The target is a beta-hydroxyacyl-ACP dehydratase from Lentisphaerota.

Target sequence: MAGSLVLDSDFPGFRGHFPGNPILPGACLIEAAVQLISCGTGKALLLAEVERVKFFSPVKPGEEVKLDFNIEYLPDAISAKGTMMSGDRKICTMKLKMTAGCCAG

Starting nanobody, numbered sequentially along the chain: QVQLQESGGGLVQTGGSLRLSCKASGRTFILKTMAWSRQAPGKQREFVASIRLARGSAYYSGSVKGRFTVSRDNAKETVYLQMNDLKPEDSAVYYCAASTLRFQILSDPFYKYWGRGTQVTVSS

Structure prediction before any mutation:
């Protein structure tokens, strides 16, 4: 699954909670990935777990970010592993586990 | 459900201007981001501009930046695309798109709602 997005400076922060992981602009990228994958799979997904995440460089406002994720369908969840790039610059890698959401809005 | 209707397309000469409108109707309160894409004959649809409805933050493709302005009027549930200094390569069907997602999305598969399009033709 591949796509492109732009993050602007007023993107609401961080709704996902990660055990032991303080939430900064990086959590914004995780939320964007969950929403993008949810839209691309046609499923209302919620983040269940951040299995792995590594941030290499920050995203500037207005920068185009290209996403490339491998999707694995599990019985009760979707696992996604991928990379975000700006041009040749690696922004992050992540592995996420997502579940079908209740429609908490 | 949401419906999008574009208007304002037409024929214009190189260097001219045109203003497109996209009216949203239905359950519009769920929409967070709206965008314009375009498709010339034989080409893939390409991103033009997007706008966050809450604060009006806008993002433009490089080919239109400085010439096009996207804006919104939330009371009228309408977004606009002001196109200035038009060129023949701007000729395309222009589509309005909308998403419930709060960031600006450049990839078409991530917009759930689409209009039928309006033709813009720029003559030399």
């Amino acid at each position: 699954m591949a796509g492109s997005l732009v993050l602007d400076s007023d993107f609401p922060g961080f709704r996902g909670h990660f055990p032991g992981n303080p939430i900064l602009p990086g959590a914004c990228l995780i939320e964007a990935a969950v929403q993008l994958i949810s839209c691309g799979t046609g499923k209302a997904l919620l983040l269940a777990e951040v299995e792995r995440v590594k941030f290499f460089s920050p995203v500037k406002p207005g920068e185009e970010v290209k996403l490339d994720f491998n999707i694995e369908y599990l019985p009760d969840a979707i696992s996604a592993k991928g990379t975000m790039m700006s041009g040749d610059r690696k922004i992050c890698t992540m592995k996420l586990k997502m579940t079908a959401g209740c429609c908490a809005g | 459900q949401v419906q999008l209707q574009e208007s304002g397309g037409g024929l214009v000469q190189t260097g001219g201007s045109l203003r497109l409108s996209c009216k949203a109707s239905g359950r519009t309160f769920i929409l967070k981001t709206m965008a314009w894409s375009r498709q010339a004959p034989g080409k893939q649809r390409e991103f033009v501009a997007s706008i966050r409805l809450a604060r009006g933050s806008a993002y433009y493709s490089g080919s239109v930046k400085g010439r096009f302005t996207v804006s919104r009027d939330n009371a009228k549930e309408t977004v606009y695309l002001q196109m200035n200094d038009l060129k023949p390569e701007d000729s395309a069907v222009y589509y309005c798109a909308a998403s419930t997602l709060r960031f600006q999305i450049l990839s078409d598969p991530f917009y759930k709602y689409w209009g039928r399009g309006t033709q813009v033709t720029v003559s030399s």

Every structure and every change in binding here comes from computation, and none from measurement.

We begin with Pro109Leu, in the binder's CDR3 loop. The starting design has no reliable placement on the target, so we cannot say what this proline touches. The predicted verdict is a loss. The variant has no reliable placement either, which leaves the result unexplained, and the starting design remains the running best.

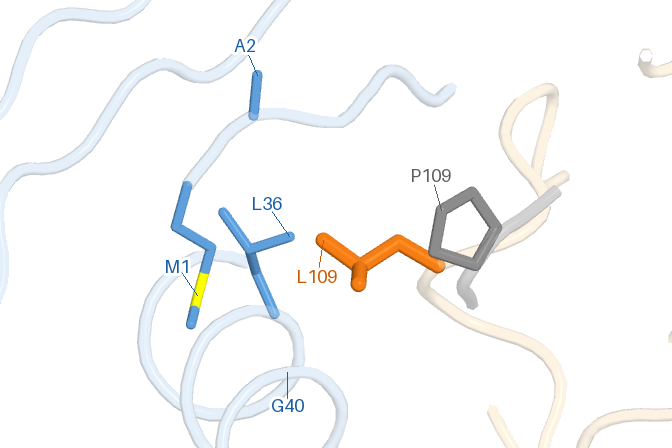
Pro109Leu near target Met1, Ala2, Leu36 and Gly40, with the old side chain gray, the new one orange and the target's residues blue. In every panel, a dashed line is a polar contact in that particular model; a bond that most other predictions lack is treated as absent in the text.

Round two tries Phe103Glu, also in CDR3, trading an aromatic ring with no known partners for a negative charge. It seems that this mutation is unfavorable to predicted binding. The model still cannot settle on a pose, so we have no contacts to reason from.

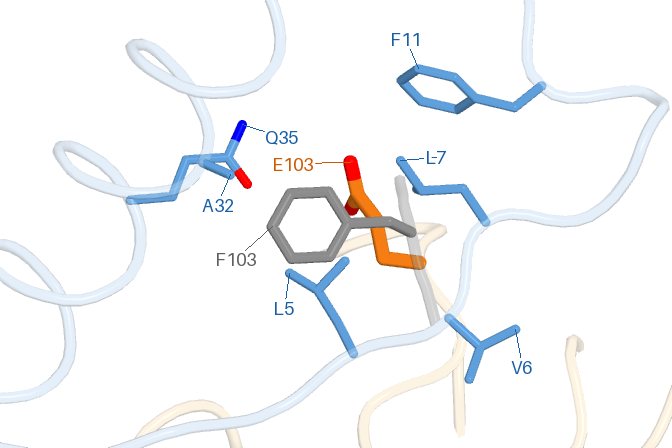
Phe103Glu with target Leu5, Val6, Leu7, Phe11, Ala32 and Gln35.

Next it is the Tyr59Leu variant that we assess, at a CDR2 position whose contacts are likewise unknown. Its computed binding is weaker than that of the running best. The pose stays uncertain, the cause is unclear, and we keep the tyrosine.

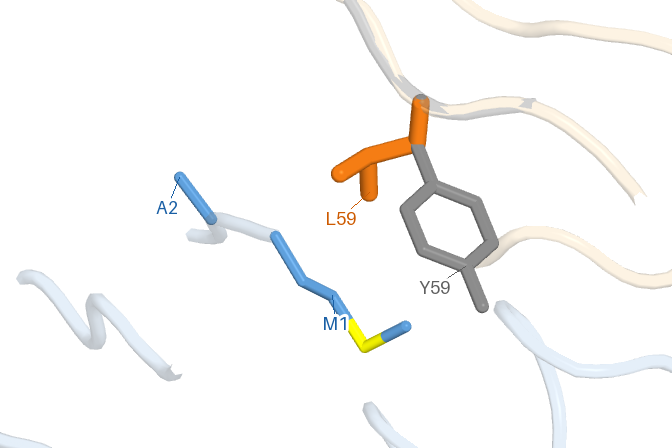
Tyr59Leu near target Met1 and Ala2, with the old binder laid onto the new pose.

In round four, a change is made to CDR3: Gln104His, where the glutamine has no established partner. The predicted outcome is a large improvement, and this becomes the running best.

Now we have an interface to look at. His104 makes a backbone-to-backbone hydrogen bond with target Val6, rests against Val6 and Asp8, and hydrogen bonds to Asp8. Glutamine could offer the same backbone, so the advantage probably lies in the histidine ring, which combines a flat packing surface with a donor for an acidic neighbor.

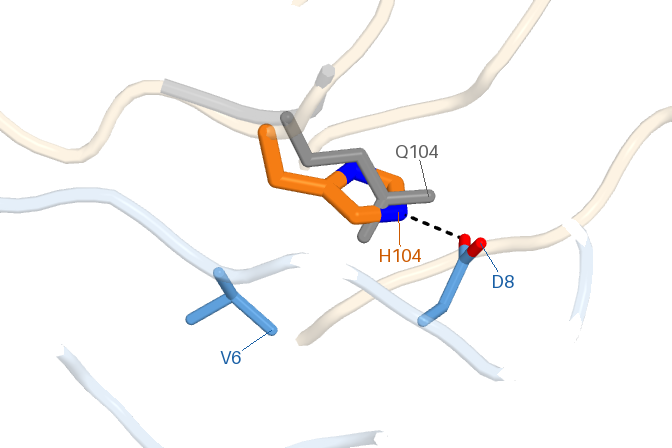
Gln104His with target Val6 and Asp8.

Consider Phe110Ile. This CDR3 phenylalanine lies across the target's Met1, Ala2 and Gly3 and reaches Leu36, Cys39 and Gly40. The mutation tends to worsen modelled binding. Isoleucine holds on to Leu36 alone, which suggests that being hydrophobic is not enough here, and that the ring's breadth and shape matter. Phe110 stays.

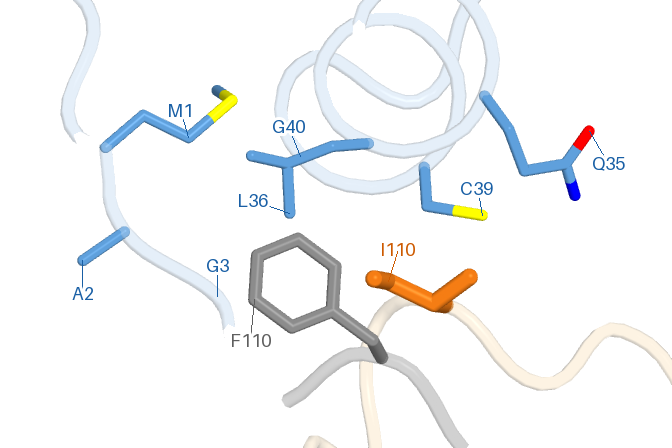
Phe110Ile with target Met1, Ala2, Gly3, Leu36, Cys39 and Gly40.

Round six combines Tyr59Phe/Phe103Gly/Phe110Trp. In the running best, Tyr59 leans on target Val6, Phe103 sits among target Leu5, Leu7, Ala32 and Leu36, and Phe110 covers the patch we just saw. The predicted binding outlook is strongly negative, and the model no longer finds a dependable pose. Glycine would leave a hydrophobic site empty and tryptophan might crowd its neighbors, but we cannot divide the blame among simultaneous mutations.

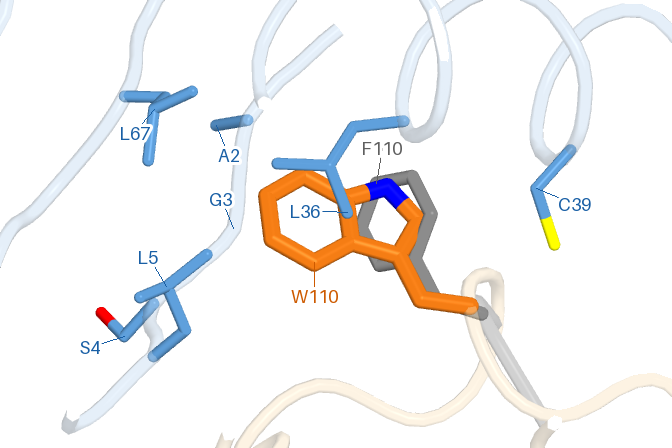
Phe110Trp with target Ala2, Gly3, Ser4, Leu5, Leu36, Cys39 and Leu67.

Now we evaluate Ser57Arg/Phe103Trp/Phe110Glu. Ser57, in CDR2, hydrogen bonds to the target's Asp8 and Asp10, while both phenylalanines cover largely nonpolar surface. The computed verdict is a heavy loss, with no trustworthy pose. Arginine might seem a natural partner for aspartates, but it is much longer than serine. Extra bulk at 103 or a charge at 110 could equally be responsible.

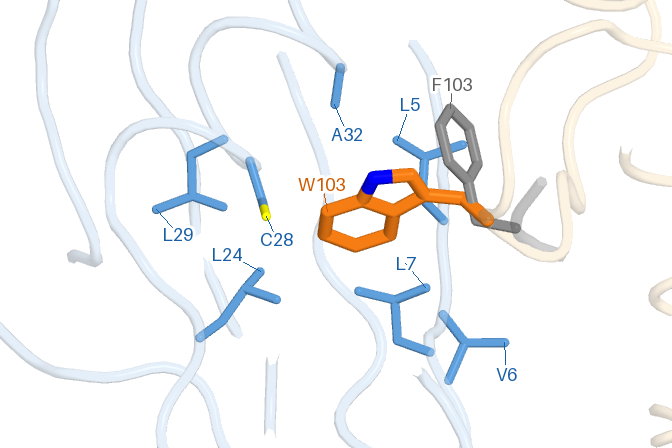
Phe103Trp with target Leu5, Val6, Leu7, Leu24, Cys28, Leu29 and Ala32.

Round eight makes a single mutation, Phe103His, at the ring nestled among target Leu5, Leu7, Ala32 and Leu36. This appears highly unfavorable to predicted binding, and the binder loses its defined placement. Histidine keeps a ring but brings polar nitrogens, which these hydrocarbon neighbors cannot satisfy. The likely lesson is that 103 needs a nonpolar side chain, and that fits the earlier result with glutamate.

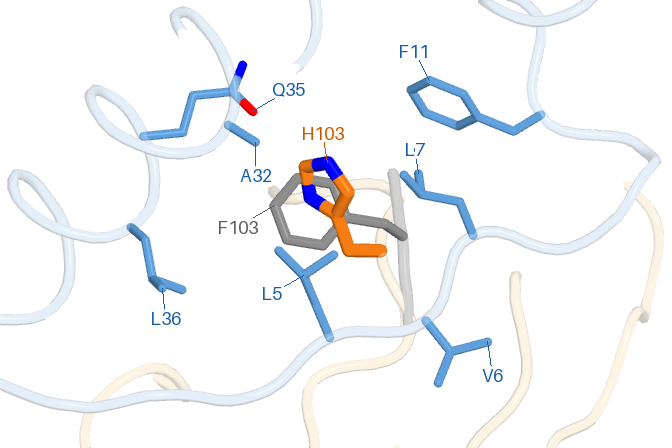
Phe103His with target Leu5, Val6, Leu7, Phe11, Ala32, Gln35 and Leu36.

We turn to the Ile105Leu variant, at a CDR3 residue that only grazes target Ser4. Its predicted binding is stronger than that of the running best, so we carry it forward.

Leu105 lies against target Leu5, and its neighbors shift. Binder Leu101 leaves target Cys39 for Glu31 and Ala32, binder Phe103 exchanges Ala32 for Cys28, and binder Phe110 lets go of Met1. Moving the side chain's branch away from the backbone may allow the whole loop to seat better against the target's helical surface.

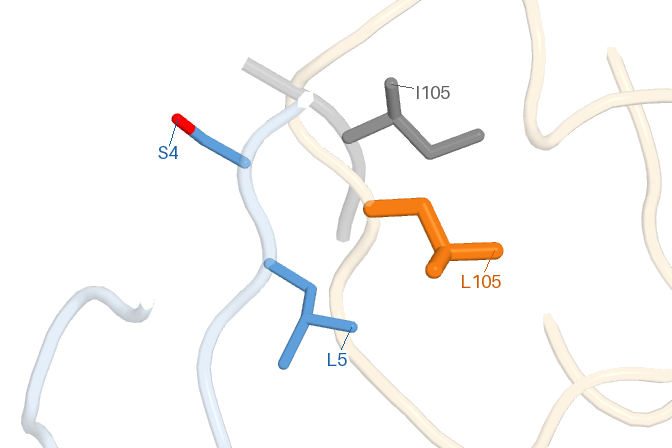
Ile105Leu with target Ser4 and Leu5.

In round ten the binder receives Lys32Tyr/Phe103Met/Asp108Ser. Lys32 in CDR1 and Asp108 in CDR3 have no lasting contact with the target, while Phe103 now touches target Leu5, Leu7, Cys28 and Leu29. The predicted outcome is essentially no change, and the running best stands.

Tyr32 and Ser108 also stay clear of the target. Met103 keeps Leu5, Leu7 and Cys28, so a flexible nonpolar chain can apparently stand in for the ring.

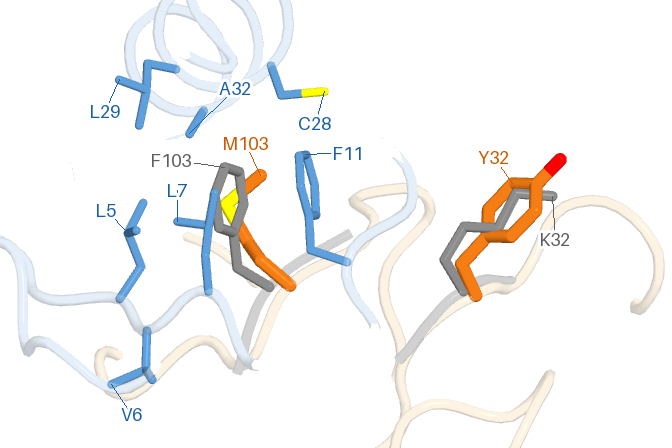
Phe103Met and Lys32Tyr, with target Leu5, Leu7, Cys28, Leu29 and nearby residues.

Consider next Lys32Tyr/Phe103Met/Lys112Gln. The first two mutations are familiar, and Lys112, in CDR3, just brushes target Gln35. This combination tends to improve computed binding, and all three mutations enter the running best.

Tyr32 again makes no steady contact, and Met103 has the same partners as in the previous round. Gln112 now lies against Gln35 and hydrogen bonds to it, as one amide readily does with another. That is a plausible source of the gain, although it is not tested alone, and the previous variant also differed at 108.

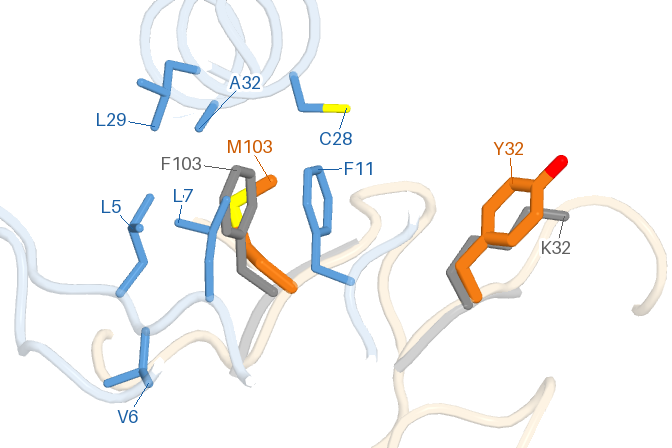
Phe103Met and Lys32Tyr, with target Leu5, Val6, Leu7, Phe11, Cys28, Leu29 and Ala32.

Round twelve brings Ser57Gln/Leu101Tyr/Phe110Tyr. At this stage Ser57 hydrogen bonds to target Asp8, Leu101 rests on target Glu31, Ala32 and Gln35, and Phe110 contacts target Gly3, Ser4, Ala32 and Leu67. The outlook for binding is predicted to be very poor, and no convincing pose emerges. Each replacement is larger than the residue it displaces, so crowding is a reasonable guess, though we cannot say where.

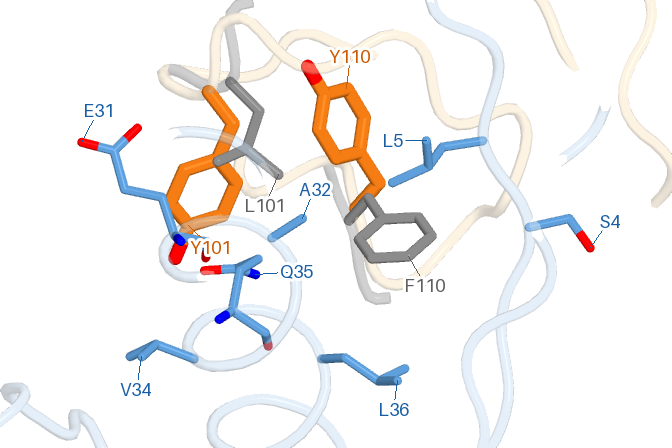
Phe110Tyr and Leu101Tyr with target Ser4, Leu5, Glu31, Ala32, Gln35 and Leu36, the variant laid onto the earlier design's pose.

We evaluate Arg55Ser next. This CDR2 arginine lies against target Asp10 and forms a salt bridge with it, but also sits near the like charge of target Arg15. The predicted verdict is neutral, and Arg55 is retained.

Ser55 hydrogen bonds to Asp10, and binder Arg52 gains packing against target Asp8. Losing the salt bridge may be offset by these contacts and by relief from the repulsion. It pays to look at all the charges around a salt bridge before assuming it is essential.

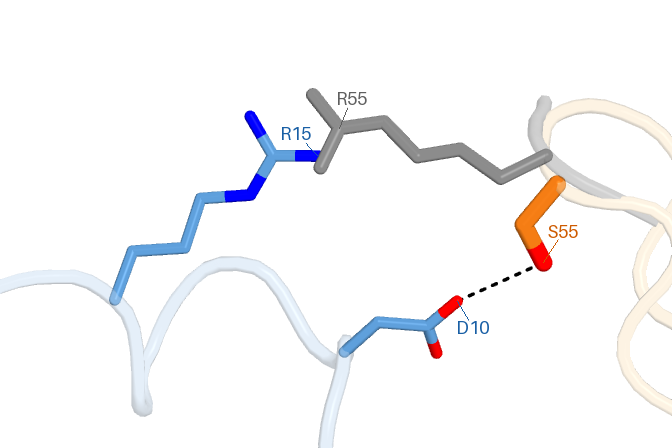
Arg55Ser with target Asp10 and Arg15.

Round fourteen is Ile30Ser/Met103Phe/Gln112Pro. Ile30, in CDR1, has no persistent partner on the target, Met103 touches target Leu5, Leu7 and Cys28, and Gln112 bonds to target Gln35. This set seems very unfavorable to modelled binding.

Ser30 stays off the target, and Phe103 contacts Leu5, Leu7 and Ala32. Pro112 loses Gln35, and hydrogen bonds also disappear between binder Ser57 and Asp8 and between the backbone of binder Pro109 and Gln35. Since phenylalanine served earlier at 103, suspicion falls on the new proline, which cannot donate a hydrogen bond and may reshape the loop. The round does not isolate it, however.

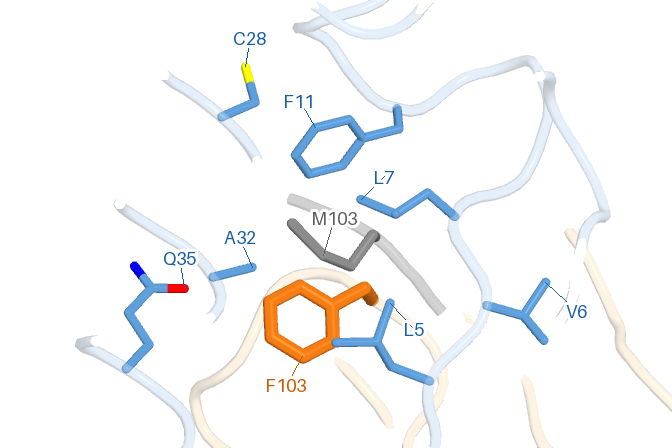
Met103Phe with target Leu5, Leu7, Phe11, Cys28, Ala32 and Gln35.

Now it is Ser57Gly/Leu101Thr/Leu106Phe that we assess. Ser57 bonds to target Asp8, and Leu101 covers target Glu31, Ala32 and Gln35. Leu106, in CDR3, pairs its backbone with that of target Ser4 and fits against Ser4, Val6 and Glu64. Predicted binding is far weaker than that of the running best, and the pose becomes uncertain. A missing hydroxyl, a shorter side chain at 101 and a bulkier one at 106 could each contribute.

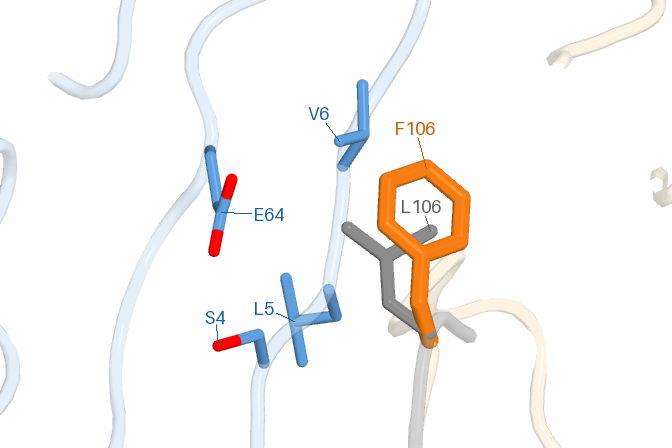
Leu106Phe with target Ser4, Leu5, Val6 and Glu64, the variant laid onto the earlier design's pose.

In round sixteen, one change is made to the binder: Phe110Tyr, adding a hydroxyl to the ring that touches target Gly3, Ser4, Ala32 and Leu67. The computed outcome is a steep decline.

Tyr110 contacts only Gly3 and Leu36. Binder Leu101 slides from target Glu31 and Ala32 toward Cys39, and binder Met103 loses Cys28, undoing much of the rearrangement from round nine. The site probably has no room or partner for the hydroxyl. This mutation alone could account for the result of round twelve.

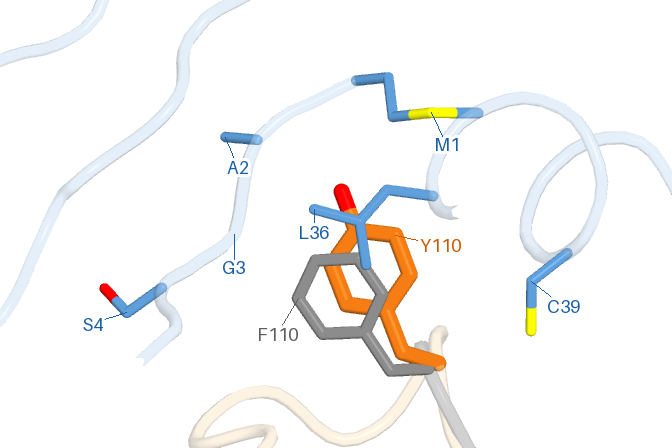
Phe110Tyr with target Met1, Ala2, Gly3, Ser4, Leu36 and Cys39, the old binder laid onto the new pose.

Consider Tyr59Arg/Leu105Lys/Gln112Ile. Tyr59 rests on target Val6, Leu105 by now only skims target Ser4 and Leu5, and Gln112 bonds to target Gln35. Together these mutations tend to worsen predicted binding sharply, leaving no reliable pose. They put positive charges near nonpolar residues and remove a hydrogen-bonding amide, and any of those changes might be costly.

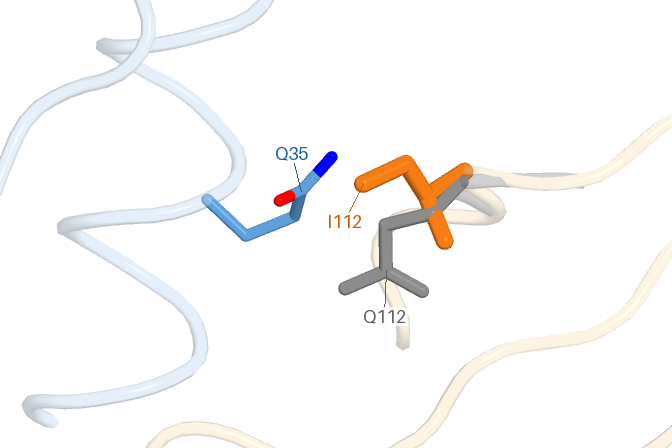
Gln112Ile with target Gln35, the variant laid onto the earlier design's pose.

Round eighteen stays within CDR3, with Arg102His/Leu106Phe/Pro109Thr. Arg102 makes glancing contact with target Phe11, and Leu106 lies along target Ser4, Val6 and Glu64. Pro109 packs against target Leu36 and Cys39 while its backbone bonds to Gln35. The modelled outlook is strongly negative, again without a settled pose. Threonine may loosen a turn that proline holds, and phenylalanine may fit poorly at 106, but their effects cannot be separated from each other or from that of His102.

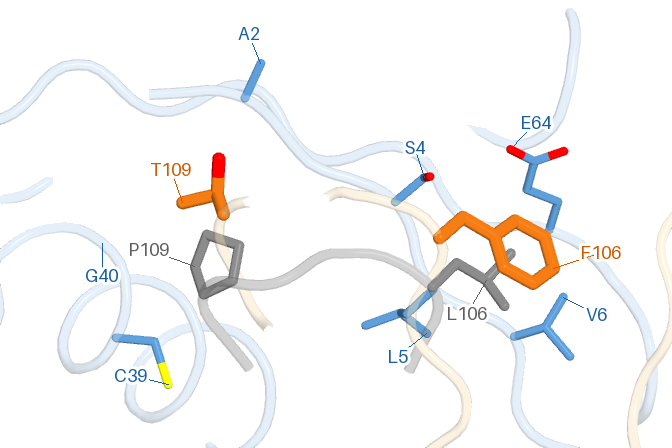
Leu106Phe and Pro109Thr with target Ala2, Ser4, Leu5, Val6, Cys39, Gly40 and Glu64.

Then we evaluate Leu106Tyr by itself, replacing the leucine that pairs with the backbone of target Ser4 and touches Val6 and Glu64. The predicted verdict is a large loss, and the binder cannot be placed with confidence. An aromatic ring may be too bulky to let the two backbones meet. That reading also fits both variants that carried phenylalanine here.

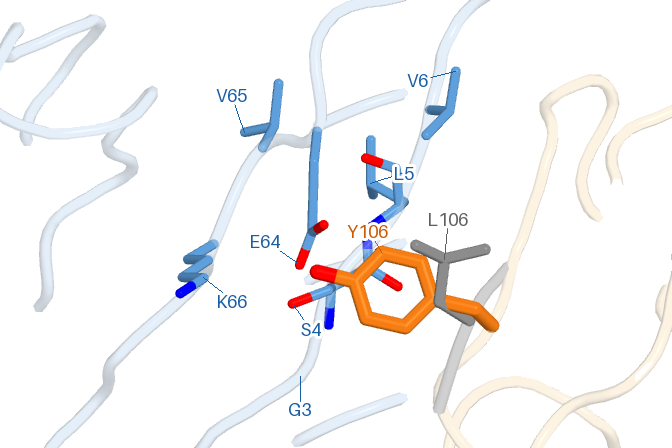
Leu106Tyr with target Gly3, Ser4, Leu5, Val6, Glu64, Val65 and Lys66, the variant laid onto the earlier design's pose.

The best design overall is therefore the one from round eleven, carrying Lys32Tyr/Phe103Met/Gln104His/Ile105Leu/Lys112Gln. It is predicted to bind far better than the starting nanobody, with a confidently modelled interface.

Its sequence is: QVQLQESGGGLVQTGGSLRLSCKASGRTFILYTMAWSRQAPGKQREFVASIRLARGSAYYSGSVKGRFTVSRDNAKETVYLQMNDLKPEDSAVYYCAASTLRMHLLSDPFYQYWGRGTQVTVSS

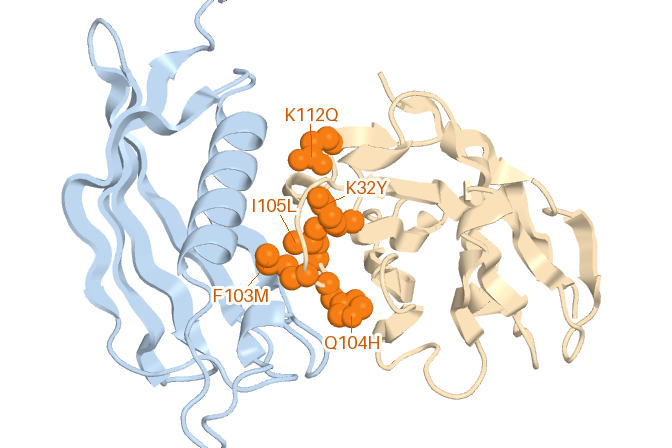
The whole final complex, with the target pale blue, the binder pale orange and the side chains that differ from the start as orange spheres.

So what does this target want from a binder? The predictions favor a CDR3 that runs along the target's N-terminal stretch, with backbone hydrogen bonds from binder 104 to Val6 and from binder 106 to Ser4. They favor histidine at 104, which also engages target Asp8, and leucine at both 105 and 106.

Between that stretch and the target's helical surface from Cys28 to Cys39, the predictions favor closely fitted nonpolar side chains: methionine or phenylalanine at 103, and phenylalanine at 110. Leu101 and Pro109 complete this part of the binder, although the evidence for their exact identities is thinner.

Around the edges, the modelled partners are mostly polar. Binder Gln112 meets target Gln35, and binder Ser107 bonds to the backbone of target Ser4. In CDR2, Tyr59 covers target Val6, Arg52 forms salt bridges with target Asp8 and Asp10, and Ser57 bonds to Asp8. Position 55 can reach Asp10 with either arginine or serine.

The clearest things to avoid are a polar or charged residue at 103, isoleucine or tyrosine at 110, and tyrosine, or probably any large ring, at 106. Proline at 112 and larger residues at 57 are also suspect, though they appear only in combinations. Above all, the predictions favor keeping the backbone pairing intact and matching side chains closely to the space beside it, where even one added hydroxyl can be costly.